# Nanobody design against an Actinomycetes HTH marR-type domain-containing protein

Target sequence: MSGERGAARGARIYEVLRLTRPLVLNSARVVEAALKPDGVSVGMRAVLEILAECGPLTVPAVADRLDLARQGIQRHVDDLARLGYVETRANPAHRRSVLVHLTGGGQALFTRVRQAELARLATMAPDCSAEEITAALTVLQALHRDVQQRVKDDQRAPAETDQREGPR

Starting nanobody, numbered sequentially along the chain: QVQLVESGGGMVQPGGSLRLSCAASGFTVSDAHMSWVRRAPGKGPEWVSSILEDGDTTLYADSVKGRFTISRDNAKNTLYLQMNSLKPEDTALYYCAKPKVGPYYHRIDWGQGTQVTVSS

Predicted structure:
Amino acid sequence: MSGERGAARGARIYEVLRLTRPLVLNSARVVEAALKPDGVSVGMRAVLEILAECGPLTVPAVADRLDLARQGIQRHVDDLARLGYVETRANPAHRRSVLVHLTGGGQALFTRVRQAELARLATMAPDCSAEEITAALTVLQALHRDVQQRVKDDQRAPAETDQREGPR
Amino acid sequence: QVQLVESGGGMVQPGGSLRLSCAASGFTVSDAHMSWVRRAPGKGPEWVSSILEDGDTTLYADSVKGRFTISRDNAKNTLYLQMNSLKPEDTALYYCAKPKVGPYYHRIDWGQGTQVTVSS
């Protein structure tokens, strides 16, 4: 690519990346407010979602998939169980562990929450066409793959010497 | 690279049967917790069935127990979902899922999905 076209393309990609952080943070706030009437925190919603997507899991397995501490996940599971949205059942693969299951109430809650979320999203960005939304998804997926590869590359290079002197 | 390709969907009358396939590459199905997940129009994901890493333990959502059977063929690196006694409520886009992707961006690997439509 020419230097001018390459720099312009880089600037456009940079602007896309700059938007991702505020979108994530503001979306979390919207989700938190929407869940408050049900007594469900954002962390509890994350547990419901992973169970809806993956099926029954142990607490350690939920924690690993969400990259969160086991104690925090156990607390969310206990709260969801108290509300009647999850329950534990014997783990047939490992007699001494239990699997966390969505109850019928938990599945119904998650389905209702998702329907409400999709209804709100259906009116979002009304000036954007379906083609533009599809293109944005394609771009974000491509950037996600490249960023993930760079994270892997950085983790692979543990032998670099720290050249930095300590802070004052 | 992990890749999941679902197939075998279609249109069927109530009471009919379909067999879904999920061809996997980039990992070994026999080493993984694999799931089928469905998404009905306007709804979020609903877990359907899983086969655990031990390859012998299968789990089913209460709504599909006795009607659906998850299985795998390790030689073909392929996951299956046999769906019998289909109901209109089973109409959905069905995804094959590998639950753990990593701690950051890819919590679940998904295929493109295969459409199942149950109608008279």

All structures here were computed, and every effect on binding is a prediction rather than a measurement.

## The target's Cys54 region and its neighbours

Round 1 tried L59V/H106Q. In the starting binder, CDR2 Leu59 rested on target Pro56 and Leu99, while CDR3 His106 grazed target His144 and Gln148. Owing to these substitutions, the modelled complex weakened. No reliable pose emerged, though valine may have been too short to cover leucine's patch.

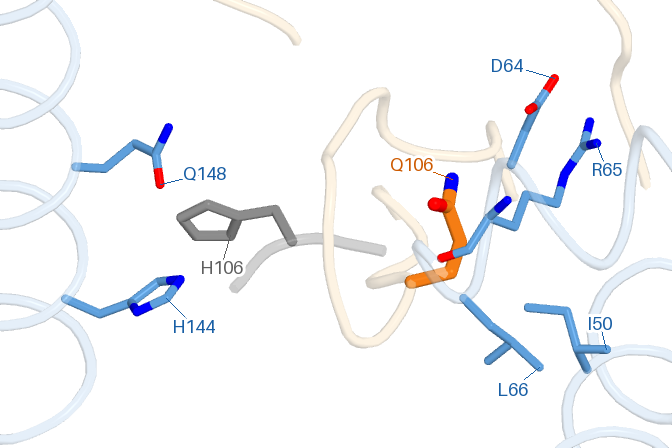
H106Q overlaid on the earlier pose near target Arg65, His144 and Gln148, with the old side chain gray, the new one orange and target residues blue. Dashes in these pictures mark polar contacts in a single prediction; the text counts only contacts that most of the models share.

Round 2 changed the starting binder by P99Q/G102Y in CDR3. Pro99 lay against target Cys54 and Arg65, and Gly102 had no consistent partner. What followed for predicted binding was impairment. The variant could not be placed with confidence; replacing proline and glycine may have altered the loop's shape.

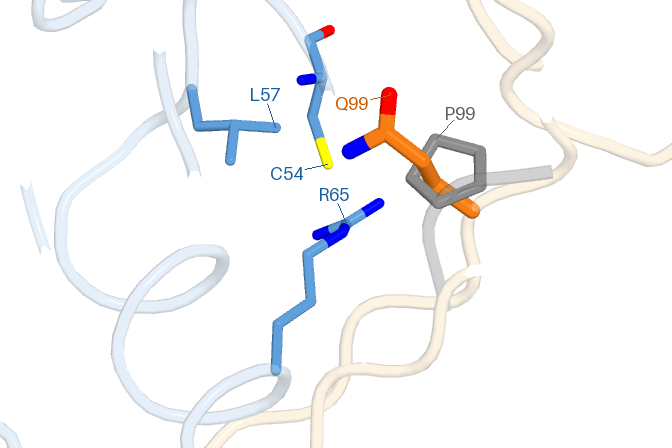
P99Q overlaid on the earlier pose, beside target Cys54, Leu57 and Arg65.

Round 3 made S35I/L59M. CDR1 Ser35 had hydrogen-bonded to the backbone of target Cys54, and binder Leu59 had covered target Pro56 and Leu99. The sequence containing both was predicted to bind far more tightly and became the best design so far. Ile35 packed against target Cys54, Met59 kept leucine's partners, and a shift in pose brought binder Leu52 and Asp54 onto target Ala93 at the cost of some framework contacts. Better nonpolar packing probably outweighed the lost hydrogen bond, though neither substitution was tested alone.

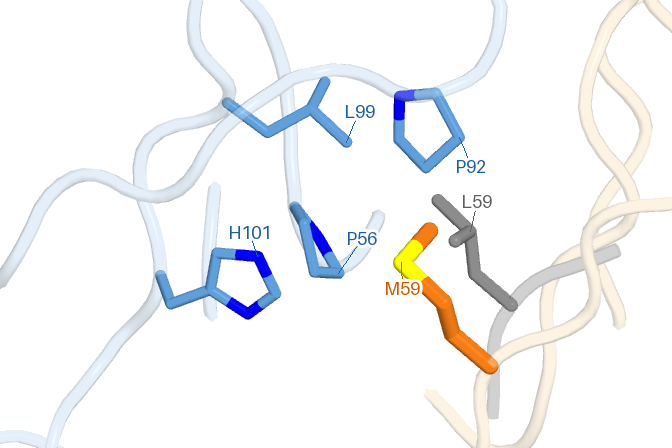
L59M with target Pro56, Pro92, Leu99 and His101.

## The target's Pro92–Ala93 loop and Arg65 helix

Round 4 added T57L/Y105N to the S35I/L59M design. Binder Thr57 had leaned on target Pro92, while Tyr105 in CDR3 made no lasting contact. Introducing the pair sharply lowered predicted binding. The pose was uncertain, but leucine may have been too bulky beside the target's loop.

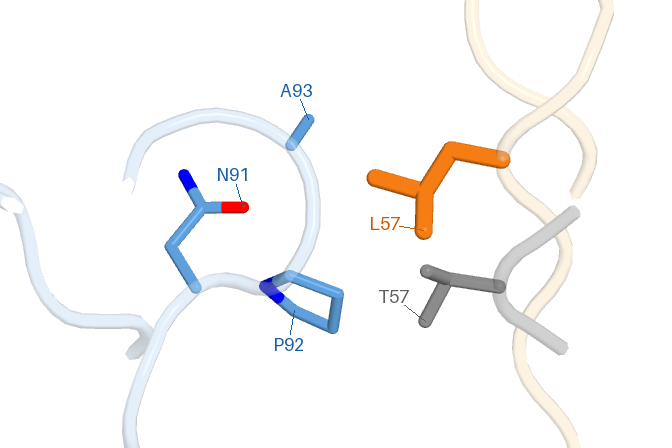
T57L beside target Asn91, Pro92 and Ala93.

Round 5 tested L52K/Y104A. Binder Leu52 sat on target Ala93, and binder Tyr104 brushed target Leu66 and Leu68. With these substitutions, the binder appeared in the models to bind much less tightly. It found no dependable pose, perhaps because charged lysine suited the small nonpolar contact poorly or alanine offered too little surface.

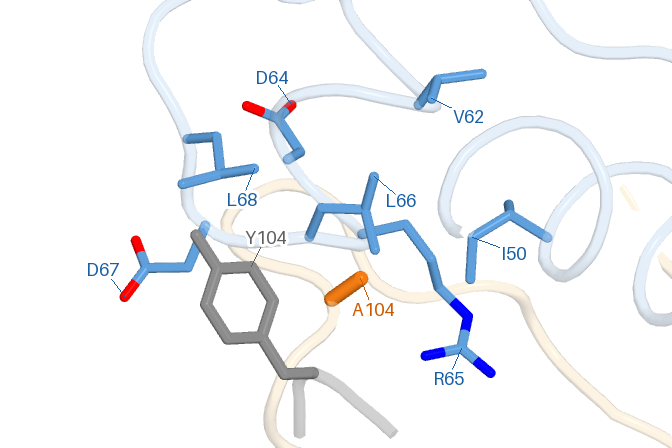
Y104A overlaid on the earlier pose, near target Arg65, Leu66 and Leu68.

Round 6 tried I35S/R107Y, restoring serine where Ile35 met target Cys54 and replacing a CDR3 arginine that skimmed target Arg65. For predicted binding, the pair was strongly detrimental. No pose was trustworthy. The result fit a packing role for Ile35, but the new tyrosine could equally have been responsible.

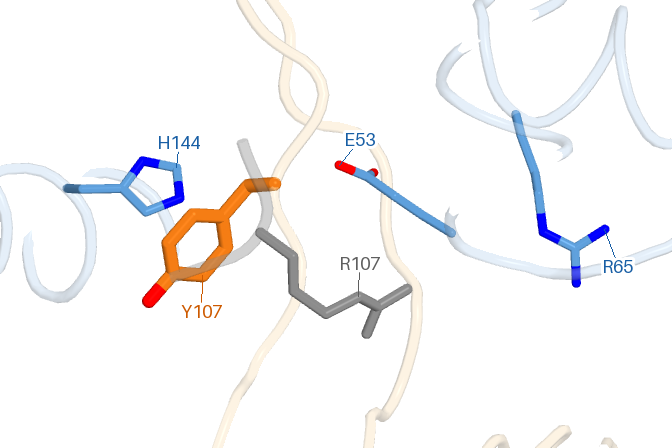
R107Y with target Glu53, Arg65 and His144.

Round 7 put V101D/Y104D into CDR3, where Val101 contacted target Asp64 and Tyr104 lightly touched target Leu66 and Leu68. Owing to the two aspartates, the computed complex weakened. Neither held a steady contact, and the binder shifted, regaining framework contacts but leaving target Ala93. Repulsion from target Asp64 was a plausible cause.

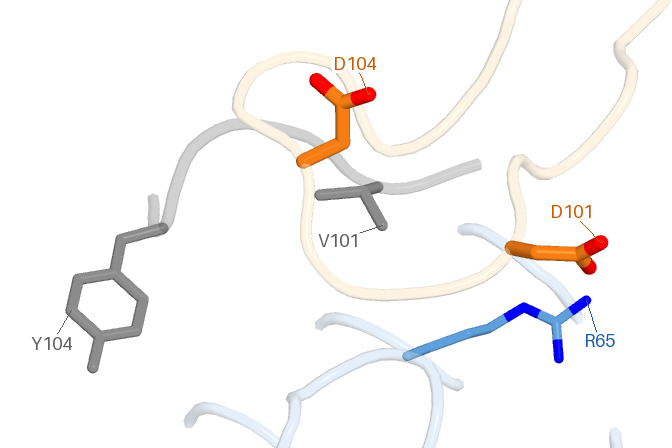
V101D/Y104D near target Arg65, with the old binder laid onto the new pose.

Round 8 changed the binder by S50V/P99L. Its Ser50 had grazed target Cys54, and its Pro99 had rested on target Leu57. A large impairment of predicted binding followed. In a shifted pose, Val50 only brushed target Cys54, as Leu99 did target Cys54 and Leu57. As in round 2, losing proline may have loosened the base of CDR3.

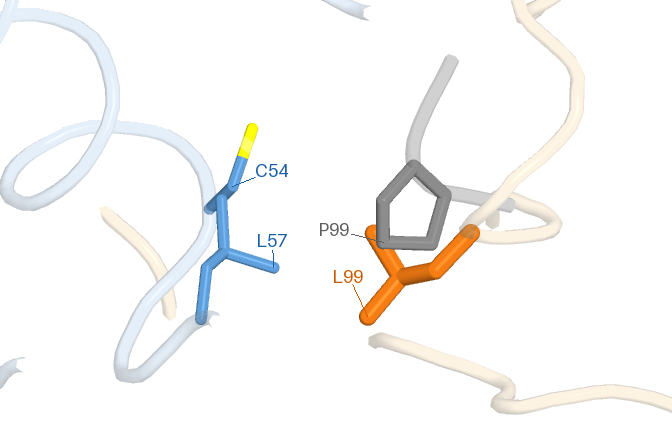
P99L beside target Cys54 and Leu57.

Round 9 combined L52S/R107Y, replacing the leucine on target Ala93 and the arginine at the edge of target Arg65. This sequence was predicted to bind far more loosely. Its placement was unresolved. Serine may have been too small and polar to replace leucine, although R107Y, shared with round 6, also remained suspect.

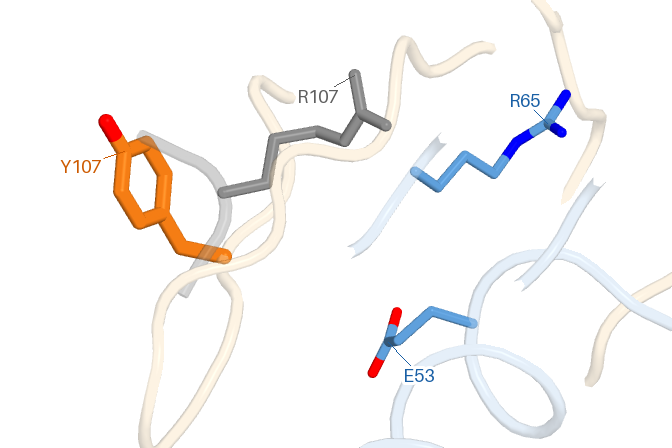
R107Y near target Glu53 and Arg65.

## The target's Pro56–Leu99 patch and His144 helix

Round 10 tested M59F/R107K. Binder Met59 lay across target Pro56 and Leu99, and binder Arg107 just reached target Arg65. Introducing the pair raised predicted binding, and both joined S35I in the best design so far. Phe59 kept methionine's partners and added target His101, while Lys107 had no stable contact. The broad aromatic ring probably covered the patch more fully, though a contribution from lysine could not be excluded.

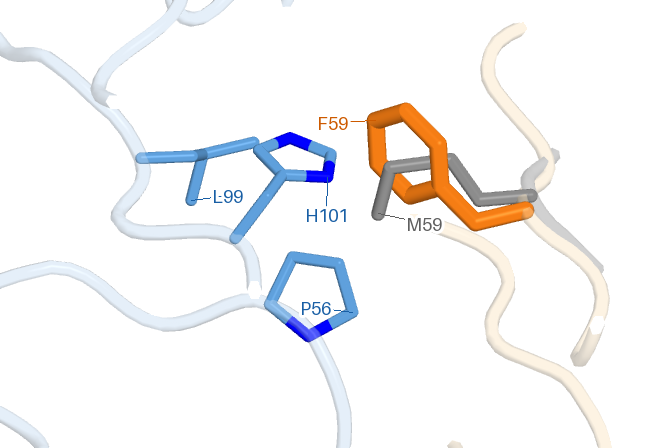
M59F with target Pro56, Leu99 and His101.

Round 11 applied L52D/P103K to that design. Binder Leu52 contacted target Ala93, and CDR3 Pro103 sat against target His144 and Gln148. With the pair, the modelled binder appeared to bind much less tightly. No convincing pose was found. Both substitutions put charge where nonpolar side chains had packed, which likely made burial costly.

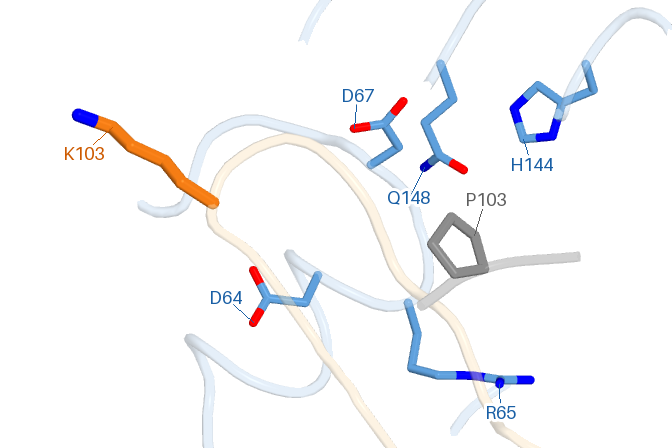
P103K overlaid on the earlier pose, near target Asp64, Arg65, His144 and Gln148.

Round 12 made F59L/K100E. Binder Phe59 spanned target Pro56, Leu99 and His101, and binder Lys100 leaned on target Ala61. For computed binding, the change was highly detrimental. Leu59 reached only target Pro56, Glu100 scarcely met target Arg65, and the pose shifted, breaking the backbone hydrogen bond between binder Pro45 and target Arg114. Reduced coverage of the patch and an acid near target Asp64 may both have mattered.

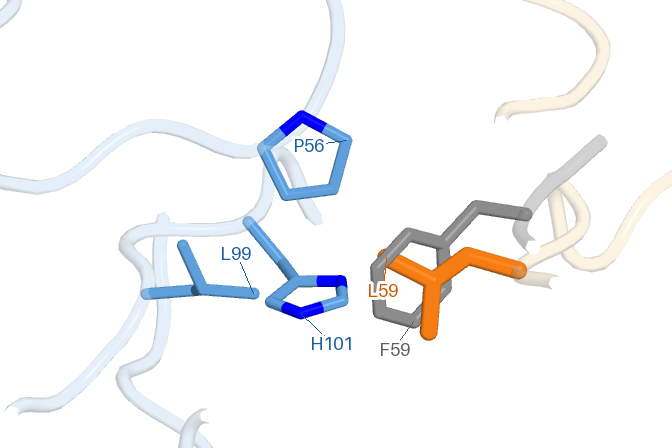
F59L with target Pro56, Leu99 and His101.

Round 13 tried E53Y/Y104N. The binder's Glu53 skimmed target Ala93 and His94, and its Tyr104 now lay on target His144. Owing to these substitutions, the predicted complex weakened greatly. Without a reliable pose the cause was unclear; crowding of the target loop and lost nonpolar surface in CDR3 were both possible.

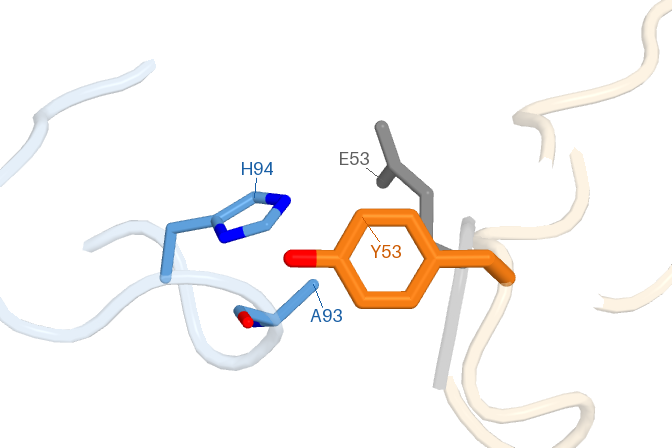
E53Y overlaid on the earlier pose, beside target Ala93 and His94.

## The binder's CDR2 face and CDR3 tip

Round 14 changed the binder by L52V/P103V, replacing the leucine on target Ala93 and the proline on target His144 and Gln148. What followed was a severe impairment of predicted binding. The pose moved: Val52 merely grazed target Pro92 and Leu99, Val103 brushed target Asp64, and binder Asp54 left target Ala93. Since valine is also nonpolar, shape probably mattered at one or both sites.

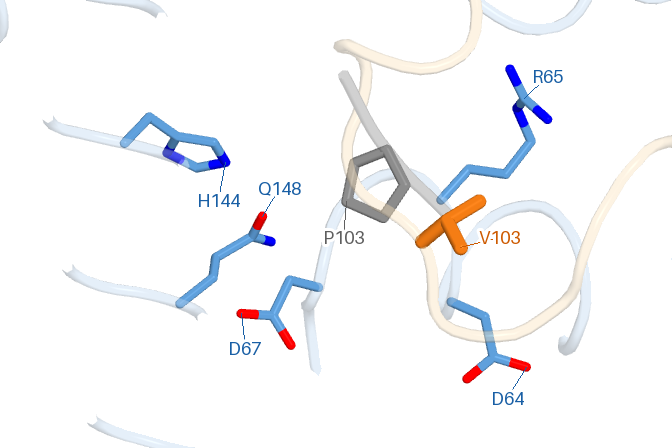
P103V among target Asp64, Arg65, His144 and Gln148.

Round 15 tested Y104V/Y105F. Binder Tyr104 packed against target His144, and binder Tyr105 faintly touched target Gln141. The sequence containing both was predicted to bind with about the same tightness, and it was not carried forward. Val104 just reached target Arg65, and Phe105 just reached target His144. Neither tyrosine seemed essential when the replacements were hydrophobic.

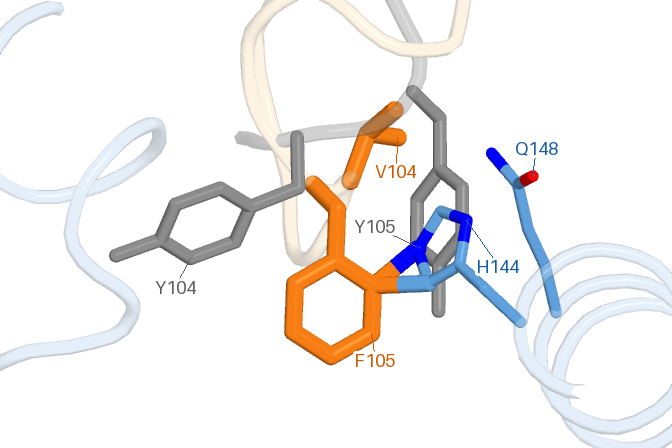
Y104V/Y105F near target His144 and Gln148, with the old binder laid onto the new pose.

Round 16 placed L52Q/F59L in CDR2, where Leu52 met target Ala93 and Phe59 covered target Pro56, Leu99 and His101. Introducing them greatly lowered predicted binding. The models settled on no firm pose, plausibly because two nonpolar contacts were disturbed at once.

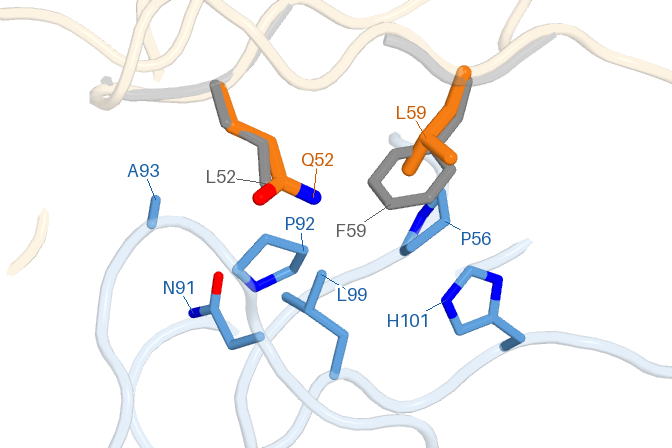
L52Q/F59L overlaid on the earlier pose, near target Pro56, Ala93, Leu99 and His101.

Round 17 tried F59P/Y105F, replacing the ring on target Pro56, Leu99 and His101 and the tyrosine that grazed target Gln141. With these substitutions, the binder appeared in the models to bind less tightly. In a different pose, Pro59 kept target Pro56 and Leu99 but missed His101, while Phe105 rested on target His144. Because Y105F had been tolerated in round 15, the smaller, backbone-constraining proline was the likelier cause.

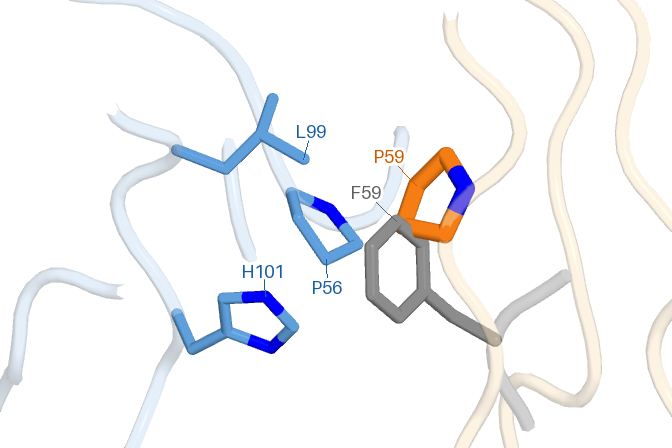
F59P with target Pro56, Leu99 and His101.

## The whole interface

The best design overall came from round 10. It carried S35I/L59F/R107K relative to the start, had a confidently modelled interface and was predicted to bind far better.

Final sequence: QVQLVESGGGMVQPGGSLRLSCAASGFTVSDAHMIWVRRAPGKGPEWVSSILEDGDTTFYADSVKGRFTISRDNAKNTLYLQMNSLKPEDTALYYCAKPKVGPYYHKIDWGQGTQVTVSS

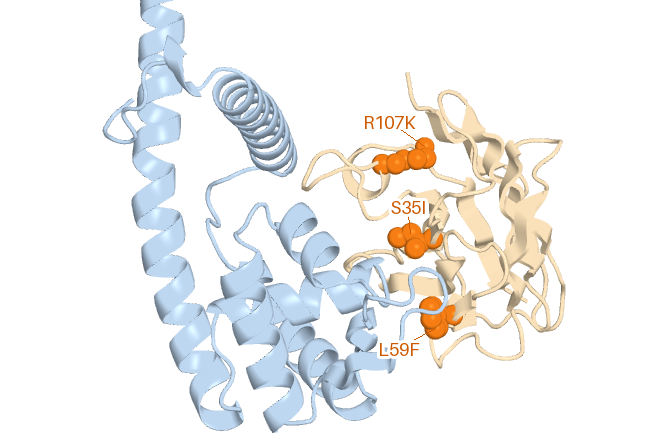
The final complex, with the target pale blue, the binder pale orange and side chains that differ from the start as orange spheres.

The predictions favored well-fitted nonpolar side chains against two target loops and the adjoining strand, although substitutions always came in pairs, so each preference is an inference. On the binder, this meant isoleucine at 35 against target Cys54, leucine at 52 against target Ala93, and phenylalanine at 59 across target Pro56, Leu99 and His101. Binder Thr57 sat on target Pro92. Framework Trp47, never varied, lay along target Glu53 to Pro56 and made a backbone hydrogen bond with target Ala52.

In CDR3, the predictions favored keeping Pro99 on target Leu57, Lys100 on target Ala61, and Pro103 on target His144 and Gln148, with Gly102 and His106 hydrogen-bonding to target Arg65. Binder positions 104 and 105 tolerated valine and phenylalanine, respectively, and 107 accepted lysine.

The models disfavored binders with a smaller side chain at 59, a shorter, polar or charged one at 52, or either CDR3 proline replaced. They also argued against new acidic residues in CDR3, alanine or asparagine in place of its tyrosines, and tyrosine at 107.